Engineer: What is the starting design, and how does it sit on its target?

The target, an RNA-binding protein from Listeria or possibly one domain of it: MIKVKSIHWLDEDAREADVVLTDGEYNVVCFSHPCEFTLNGVYNEIIYCFDPFDIFKLNQAEYSMEKPNDNQELSILKGKLIDVTDSIIQIGEFRIDISEGDISQDIHEGDFVELKVHRIDTE

The starting binder, a nanobody: EVQLVESGGGLVQPGGSLTLSCAASGFTFSIYLMAWYRQAPGKKRELVAYIYIGRTTYYMKSVKGRFTISRDNAKNSVYLQMNSLRAEDTAVYYCAARAVGRRGAYWGQGTLVTVSS

Here is the predicted structure of the unmutated complex.
Amino acid sequence: MIKVKSIHWLDEDAREADVVLTDGEYNVVCFSHPCEFTLNGVYNEIIYCFDPFDIFKLNQAEYSMEKPNDNQELSILKGKLIDVTDSIIQIGEFRIDISEGDISQDIHEGDFVELKVHRIDTE
Amino acid sequence: EVQLVESGGGLVQPGGSLTLSCAASGFTFSIYLMAWYRQAPGKKRELVAYIYIGRTTYYMKSVKGRFTISRDNAKNSVYLQMNSLRAEDTAVYYCAARAVGRRGAYWGQGTLVTVSS
């Protein structure tokens, strides 16, 4: 179950916020507009990578969401491609749209990928 | 038809300034996140800055403090003020638009900025 762990308002009048979503194992910061989430609310939708890059196939099964110590504005994601048509990867309970990225034709459903992204959005 | 048209590029000396403009049409501009990207010769296109609907901004580290993104929803335009320009800022600059939580982005054709003595 994915829940809203925290809400950081960037502009409350504009309803723009960074929200932290958690499934208990992974935490991800997402941008939301209009943000109508409440603390501990349930999130049931996919999340969207904004212009993900450096997408490549991994040689082994790996799941992670990391931010480099020297670049907290960058996320490095590793997960399983569960829908090649819609370009959805899964990490824990998160389903993540990476369709904006350049996905090599040798990457198939069930493969594991690594990618980089600066911004992830809620529905 | 969606259009994003960049302008304002040119040749400028190191330490100089330029203002880029992007005029948008064919979509509801006021609900889109607007961004500037750049692509130097032989390099991948990279995000430079973006501005949200409520005007919250993000900048890549190498331009923070030197570049300012802004938008005018009444004119359907986004701007990039570039100050203290350096040779490494030489690139084709692209305007992009994306609605939050949706697939796909609209892209402009680009405007060339050359920073050279």

Analyst: The structures and binding outcomes here are all computer predictions, not measurements. Numbering runs sequentially along each chain, with no antibody scheme.

In the binder's CDR2 loop, Y52 lies against target L10, E16, F31 and R119, while the backbones of I53 and G54 hydrogen-bond to target E16. In CDR3, R98 and R103 form salt bridges with target E100 and D97 respectively, and V100 rests on target F31 and D121. The framework also contributes, including a salt bridge from K44 to target D54. This design is our first reference.

Engineer: What happens to affinity when R103G is introduced into the binder?

Analyst: Predicted affinity holds about steady, and the reference stays. Glycine gives up the salt bridge to target D97, and binder G104 loses its backbone hydrogen bond to target E100. Binder R102, however, gains a hydrogen bond to target Y48, which may compensate.

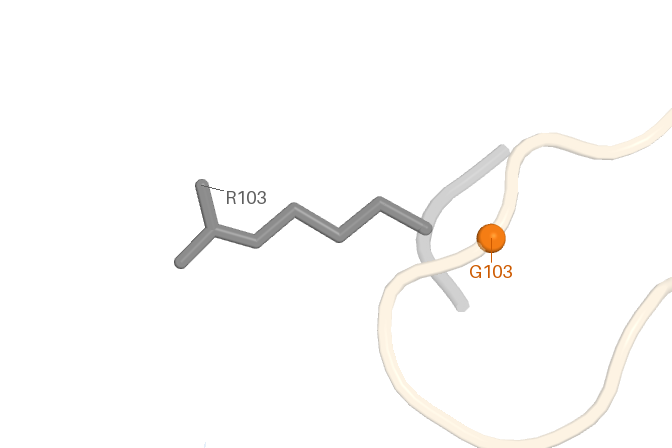
R103G, with the old binder laid onto the new pose, the old side chain gray and the new orange; target residues, blue in close-ups, are too distant to appear. Throughout, dashed lines are the polar contacts of just the one model drawn; the discussion ignores those that don't recur across predictions.

Engineer: Is the R98M variant's binding stronger or weaker?

Analyst: Weaker, by prediction. Arginine leans on target F50 and pairs with target E100. Methionine is similarly long but uncharged, so the missing salt bridge is a plausible cause, though the variant's pose is too uncertain to confirm it.

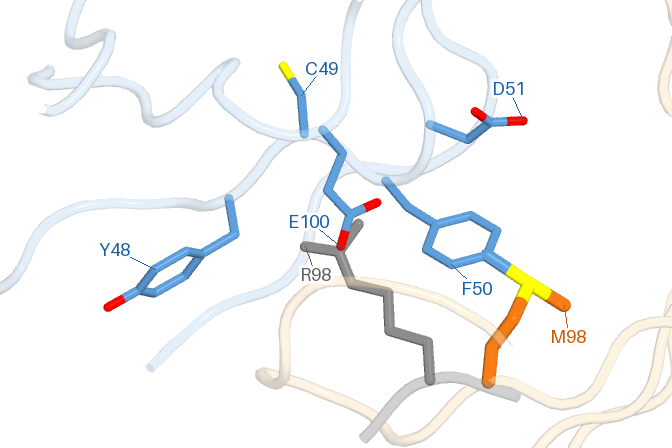
R98M with target Y48, C49, F50, D51 and E100.

Engineer: Does G101I, also in CDR3, impair binding?

Analyst: Yes, predicted binding is impaired. Glycine just grazes target Y48, D121 and T122. The variant cannot be placed reliably, so it is only an inference that a bulky side chain crowds this spot.

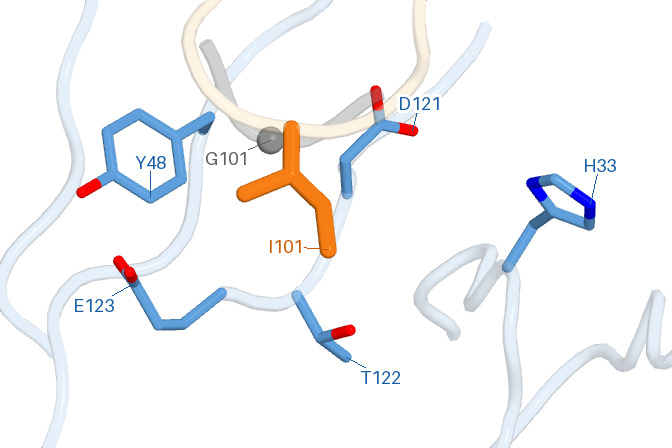
G101I with target H33, Y48, D121, T122 and E123.

Engineer: Does the I53K variant bind more tightly than the reference?

Analyst: No, it is expected to bind less tightly. Isoleucine sits against target H33 while its backbone bonds to target E16. A long, charged lysine may suit that contact poorly despite the nearby acid, but there is no dependable pose to show why.

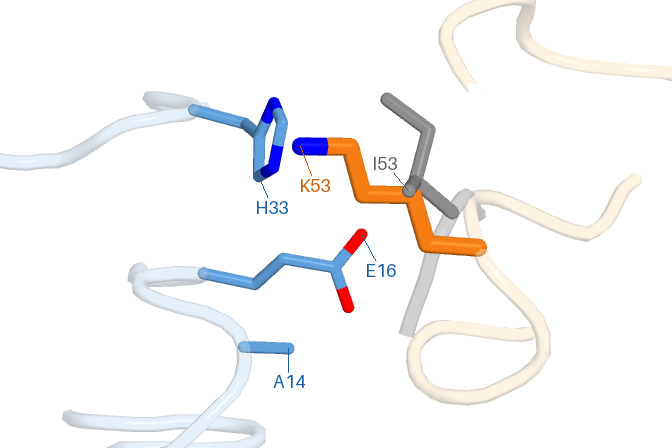
I53K laid onto the earlier design's pose, with target A14, E16 and H33.

Engineer: What does G54S do to affinity?

Analyst: Computed affinity falls. This glycine's backbone bonds to target E16, and glycine allows backbone angles that other residues resist. Serine may disturb that geometry, although how the variant sits is unclear.

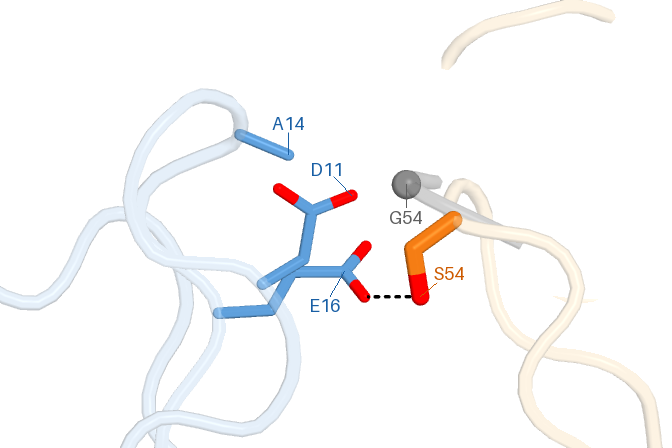
G54S with target D11, A14 and E16.

Engineer: Which word fits binding with Y52T, stronger or weaker?

Analyst: Stronger, in the prediction, and this variant becomes the reference. Threonine gives up the tyrosine's broad contact, but still touches target F31 and adds a hydrogen bond to target E16. A short side chain with a well-placed hydroxyl seems to suit this site.

Other contacts rearrange and may contribute: binder K44 switches its salt bridge from target D54 to D102, binder Y50 meets target F50, and binder L47 leaves target H118.

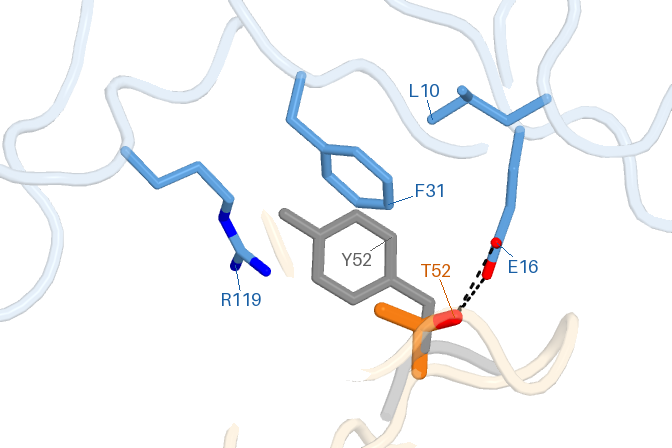
Y52T with target L10, E16, F31 and R119.

Engineer: With T52 in place, does L33E in CDR1 harm binding?

Analyst: No, it greatly improves predicted binding and is carried forward. Leucine makes a nonpolar contact with target F50, whereas glutamate forms a salt bridge with target R119. Much of this target surface is acidic, but here the binder faces a positive charge, and pairing with it probably explains the gain.

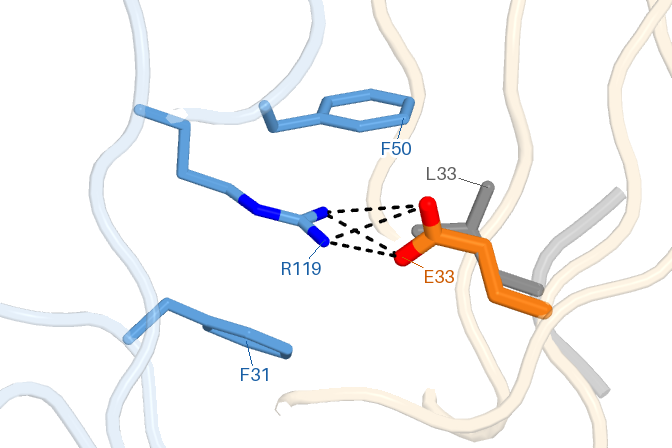
L33E with target F31, F50 and R119.

Engineer: Does adding T56N give tighter binding than this reference?

Analyst: No, modelled binding is about as tight, so T56 stays. Threonine only brushes target E16, and asparagine hydrogen-bonds to it. That carboxylate already has several CDR2 partners, so another may add little. Binder K44 and R103 also lose some close contact with the target.

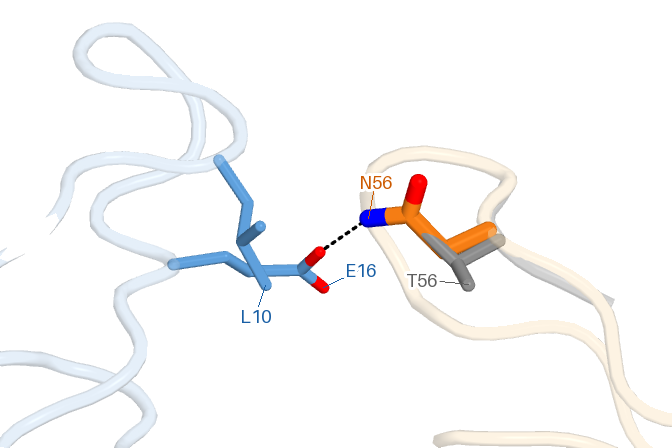
T56N with target L10 and E16.

Engineer: How does affinity respond to Y58H?

Analyst: It is predicted to hold roughly steady, and the reference is unchanged. Tyrosine now rests against target H118, while the smaller histidine only skims target E73. The tyrosine's contact therefore appears dispensable.

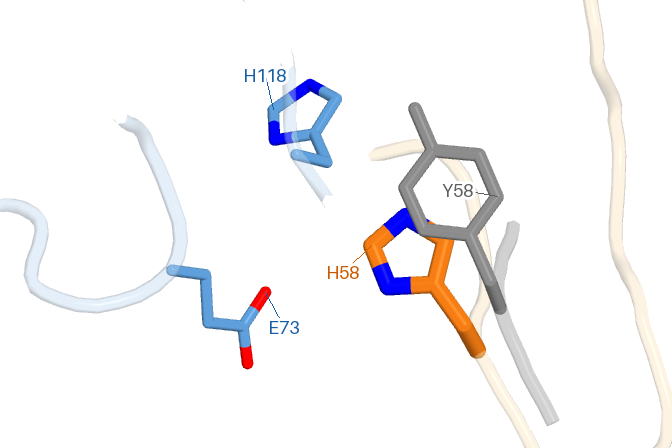
Y58H with target E73 and H118.

Engineer: Stronger or weaker binding for R98A?

Analyst: Far weaker, as computed. Alanine keeps neither the salt bridge to target E100 nor the contact with target F50. The binder shifts, and its K44, L47 and R103 lose contacts with target D102, D51 and D86 respectively. Together with R98M, this suggests an anchor that needs arginine's charge and reach.

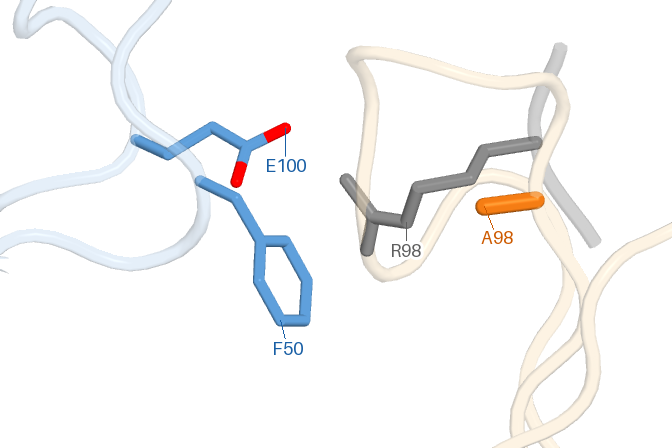
R98A with target F50 and E100.

Engineer: Does I53V impair binding?

Analyst: No, predicted binding improves, and V53 joins T52 and E33 in the reference. Valine is one carbon smaller and keeps both the backbone bond to target E16 and the contact with target H33. These unchanged contacts do not explain the gain.

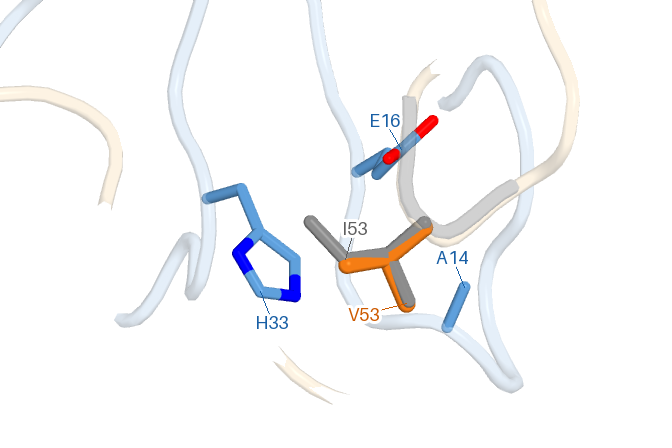
I53V with target A14, E16 and H33.

Engineer: Does the R103E variant hold the target more tightly than that reference?

Analyst: No, less tightly, by prediction. In this reference, arginine forms salt bridges with target D86 and D97 and bonds to the backbone of D86. Glutamate finds no lasting contact, plausibly because those acids repel it. New contacts from binder Y58 and R102 do not make up the difference.

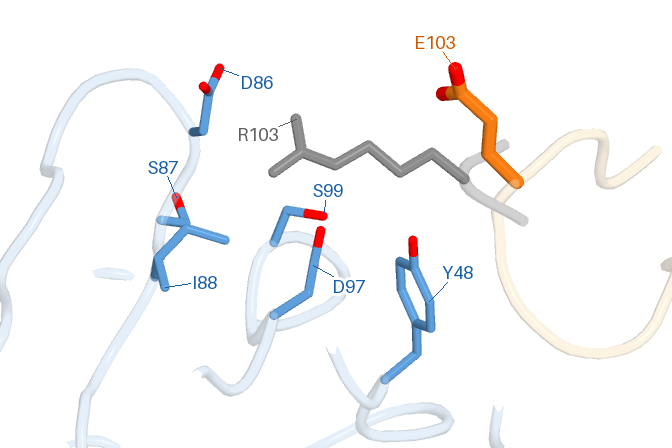
R103E with target Y48, D86, S87, I88, D97 and S99.

Engineer: What happens to affinity with R103W?

Analyst: Modelled affinity falls. Tryptophan cannot replace the salt bridges and settles against nothing on the target. R103G may be tolerated in the starting design because arginine there engages only target D97, leaving less to lose.

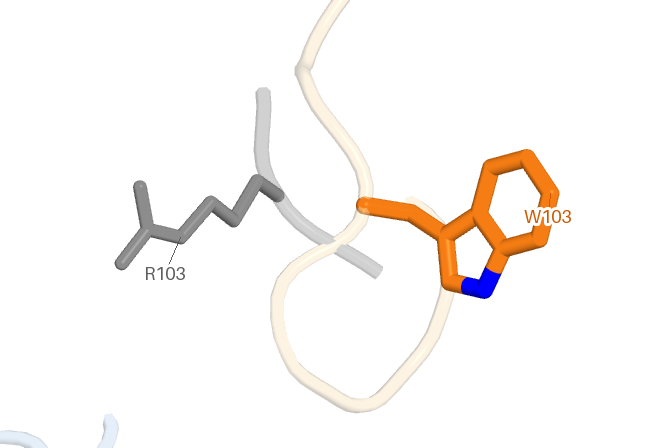
R103W, with the old binder laid onto the new pose and no target residue near enough to draw.

Engineer: Is binding stronger or weaker with T52V?

Analyst: Weaker, the prediction says. Valine has nearly threonine's shape and touches target E16 and F31, but its side chain cannot hydrogen-bond. Binder R55 and T56 gain bonds to target D11 and E16 respectively without rescuing the variant, which supports a specific role for threonine's hydroxyl.

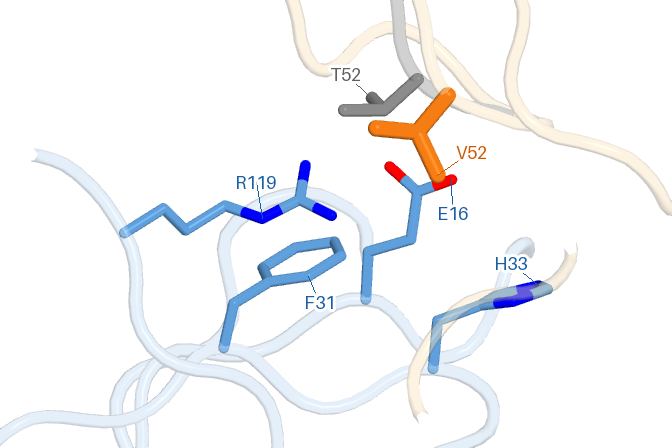
T52V with target E16, F31, H33 and R119.

Engineer: Does the G101A mutation hurt binding?

Analyst: Yes, computed binding suffers. The added methyl meets target Y48 and E123, which glycine only grazes, but binder V100 loses target H33 and binder R103 loses its hydrogen bond to target D86. As G101I also suggests, a side chain here may displace the loop.

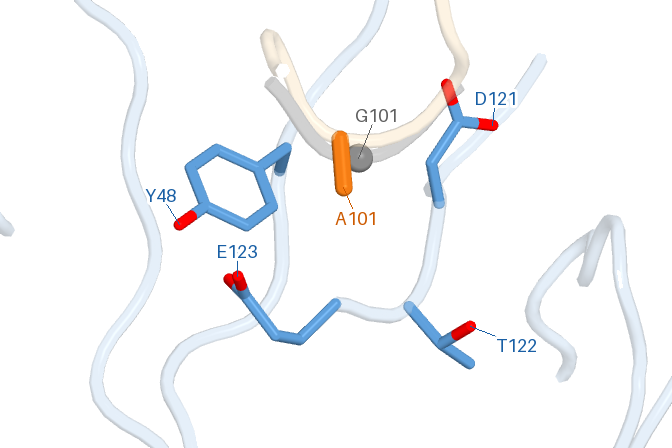
G101A with target Y48, D121, T122 and E123.

Engineer: Does the G54P variant bind more tightly than the reference?

Analyst: No, it is predicted to bind far less tightly. Proline touches target A14, E16 and H33, but has no backbone NH to donate. The backbone bonds from binder positions 53 and 54 to target E16 both disappear, which probably outweighs a new bond from binder T56.

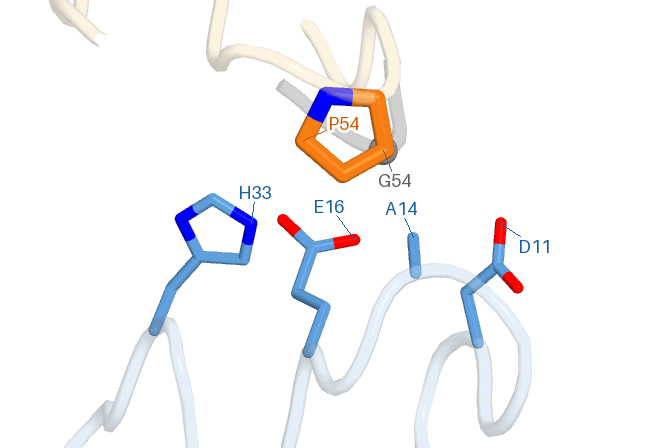
G54P with target D11, A14, E16 and H33.

Engineer: What becomes of affinity with V100P?

Analyst: Predicted affinity drops. Valine nestles against target F31, H33 and D121, whereas proline scarcely reaches H33. Its rigid ring may also bend CDR3, since binder R103 loses some contact with target D86.

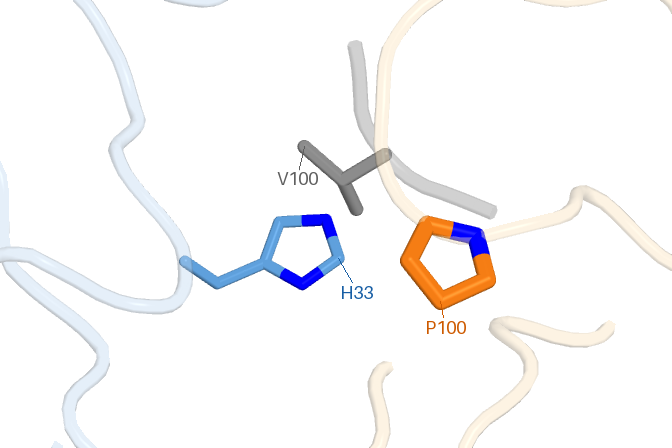
V100P, with the old binder laid onto the new pose, beside target H33.

Engineer: Which design ranks highest overall?

Analyst: The one carrying L33E, Y52T and I53V. Its predicted binding is far better than the starting design's, and its interface is modelled with confidence.

Its sequence: EVQLVESGGGLVQPGGSLTLSCAASGFTFSIYEMAWYRQAPGKKRELVAYITVGRTTYYMKSVKGRFTISRDNAKNSVYLQMNSLRAEDTAVYYCAARAVGRRGAYWGQGTLVTVSS

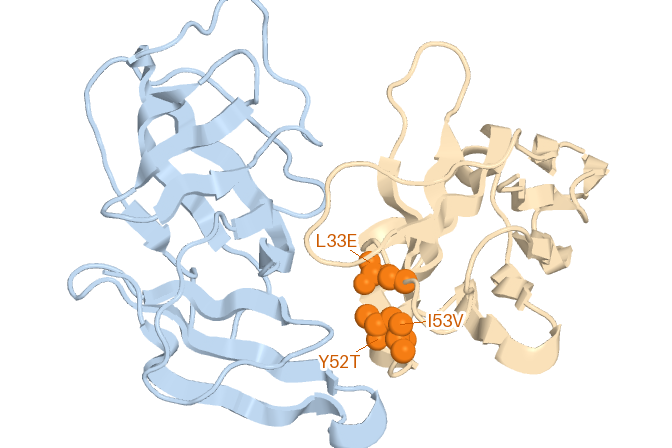
The whole final complex, with the target pale blue, the binder pale orange and the side chains that differ from the start as orange spheres.

Engineer: What does this target want from a binder?

Analyst: The predictions favor matching charges locally: glutamate at binder position 33 for target R119, arginine at 98 for target E100 and F50, and arginine at 103 where it reaches both target D86 and D97. They favor a compact CDR2 around target E16, with threonine's hydroxyl at 52, a small nonpolar valine at 53 and glycine at 54. In CDR3, they favor valine at 100, against target F31 and H33, followed by glycine at 101. Binder positions 56 and 58 tolerate the mutations tried.

They argue against removing the charge at binder position 98, putting lysine at 53 or an acid or bulky aromatic at 103, adding side chains at 54 or 101, and placing proline at 54 or 100.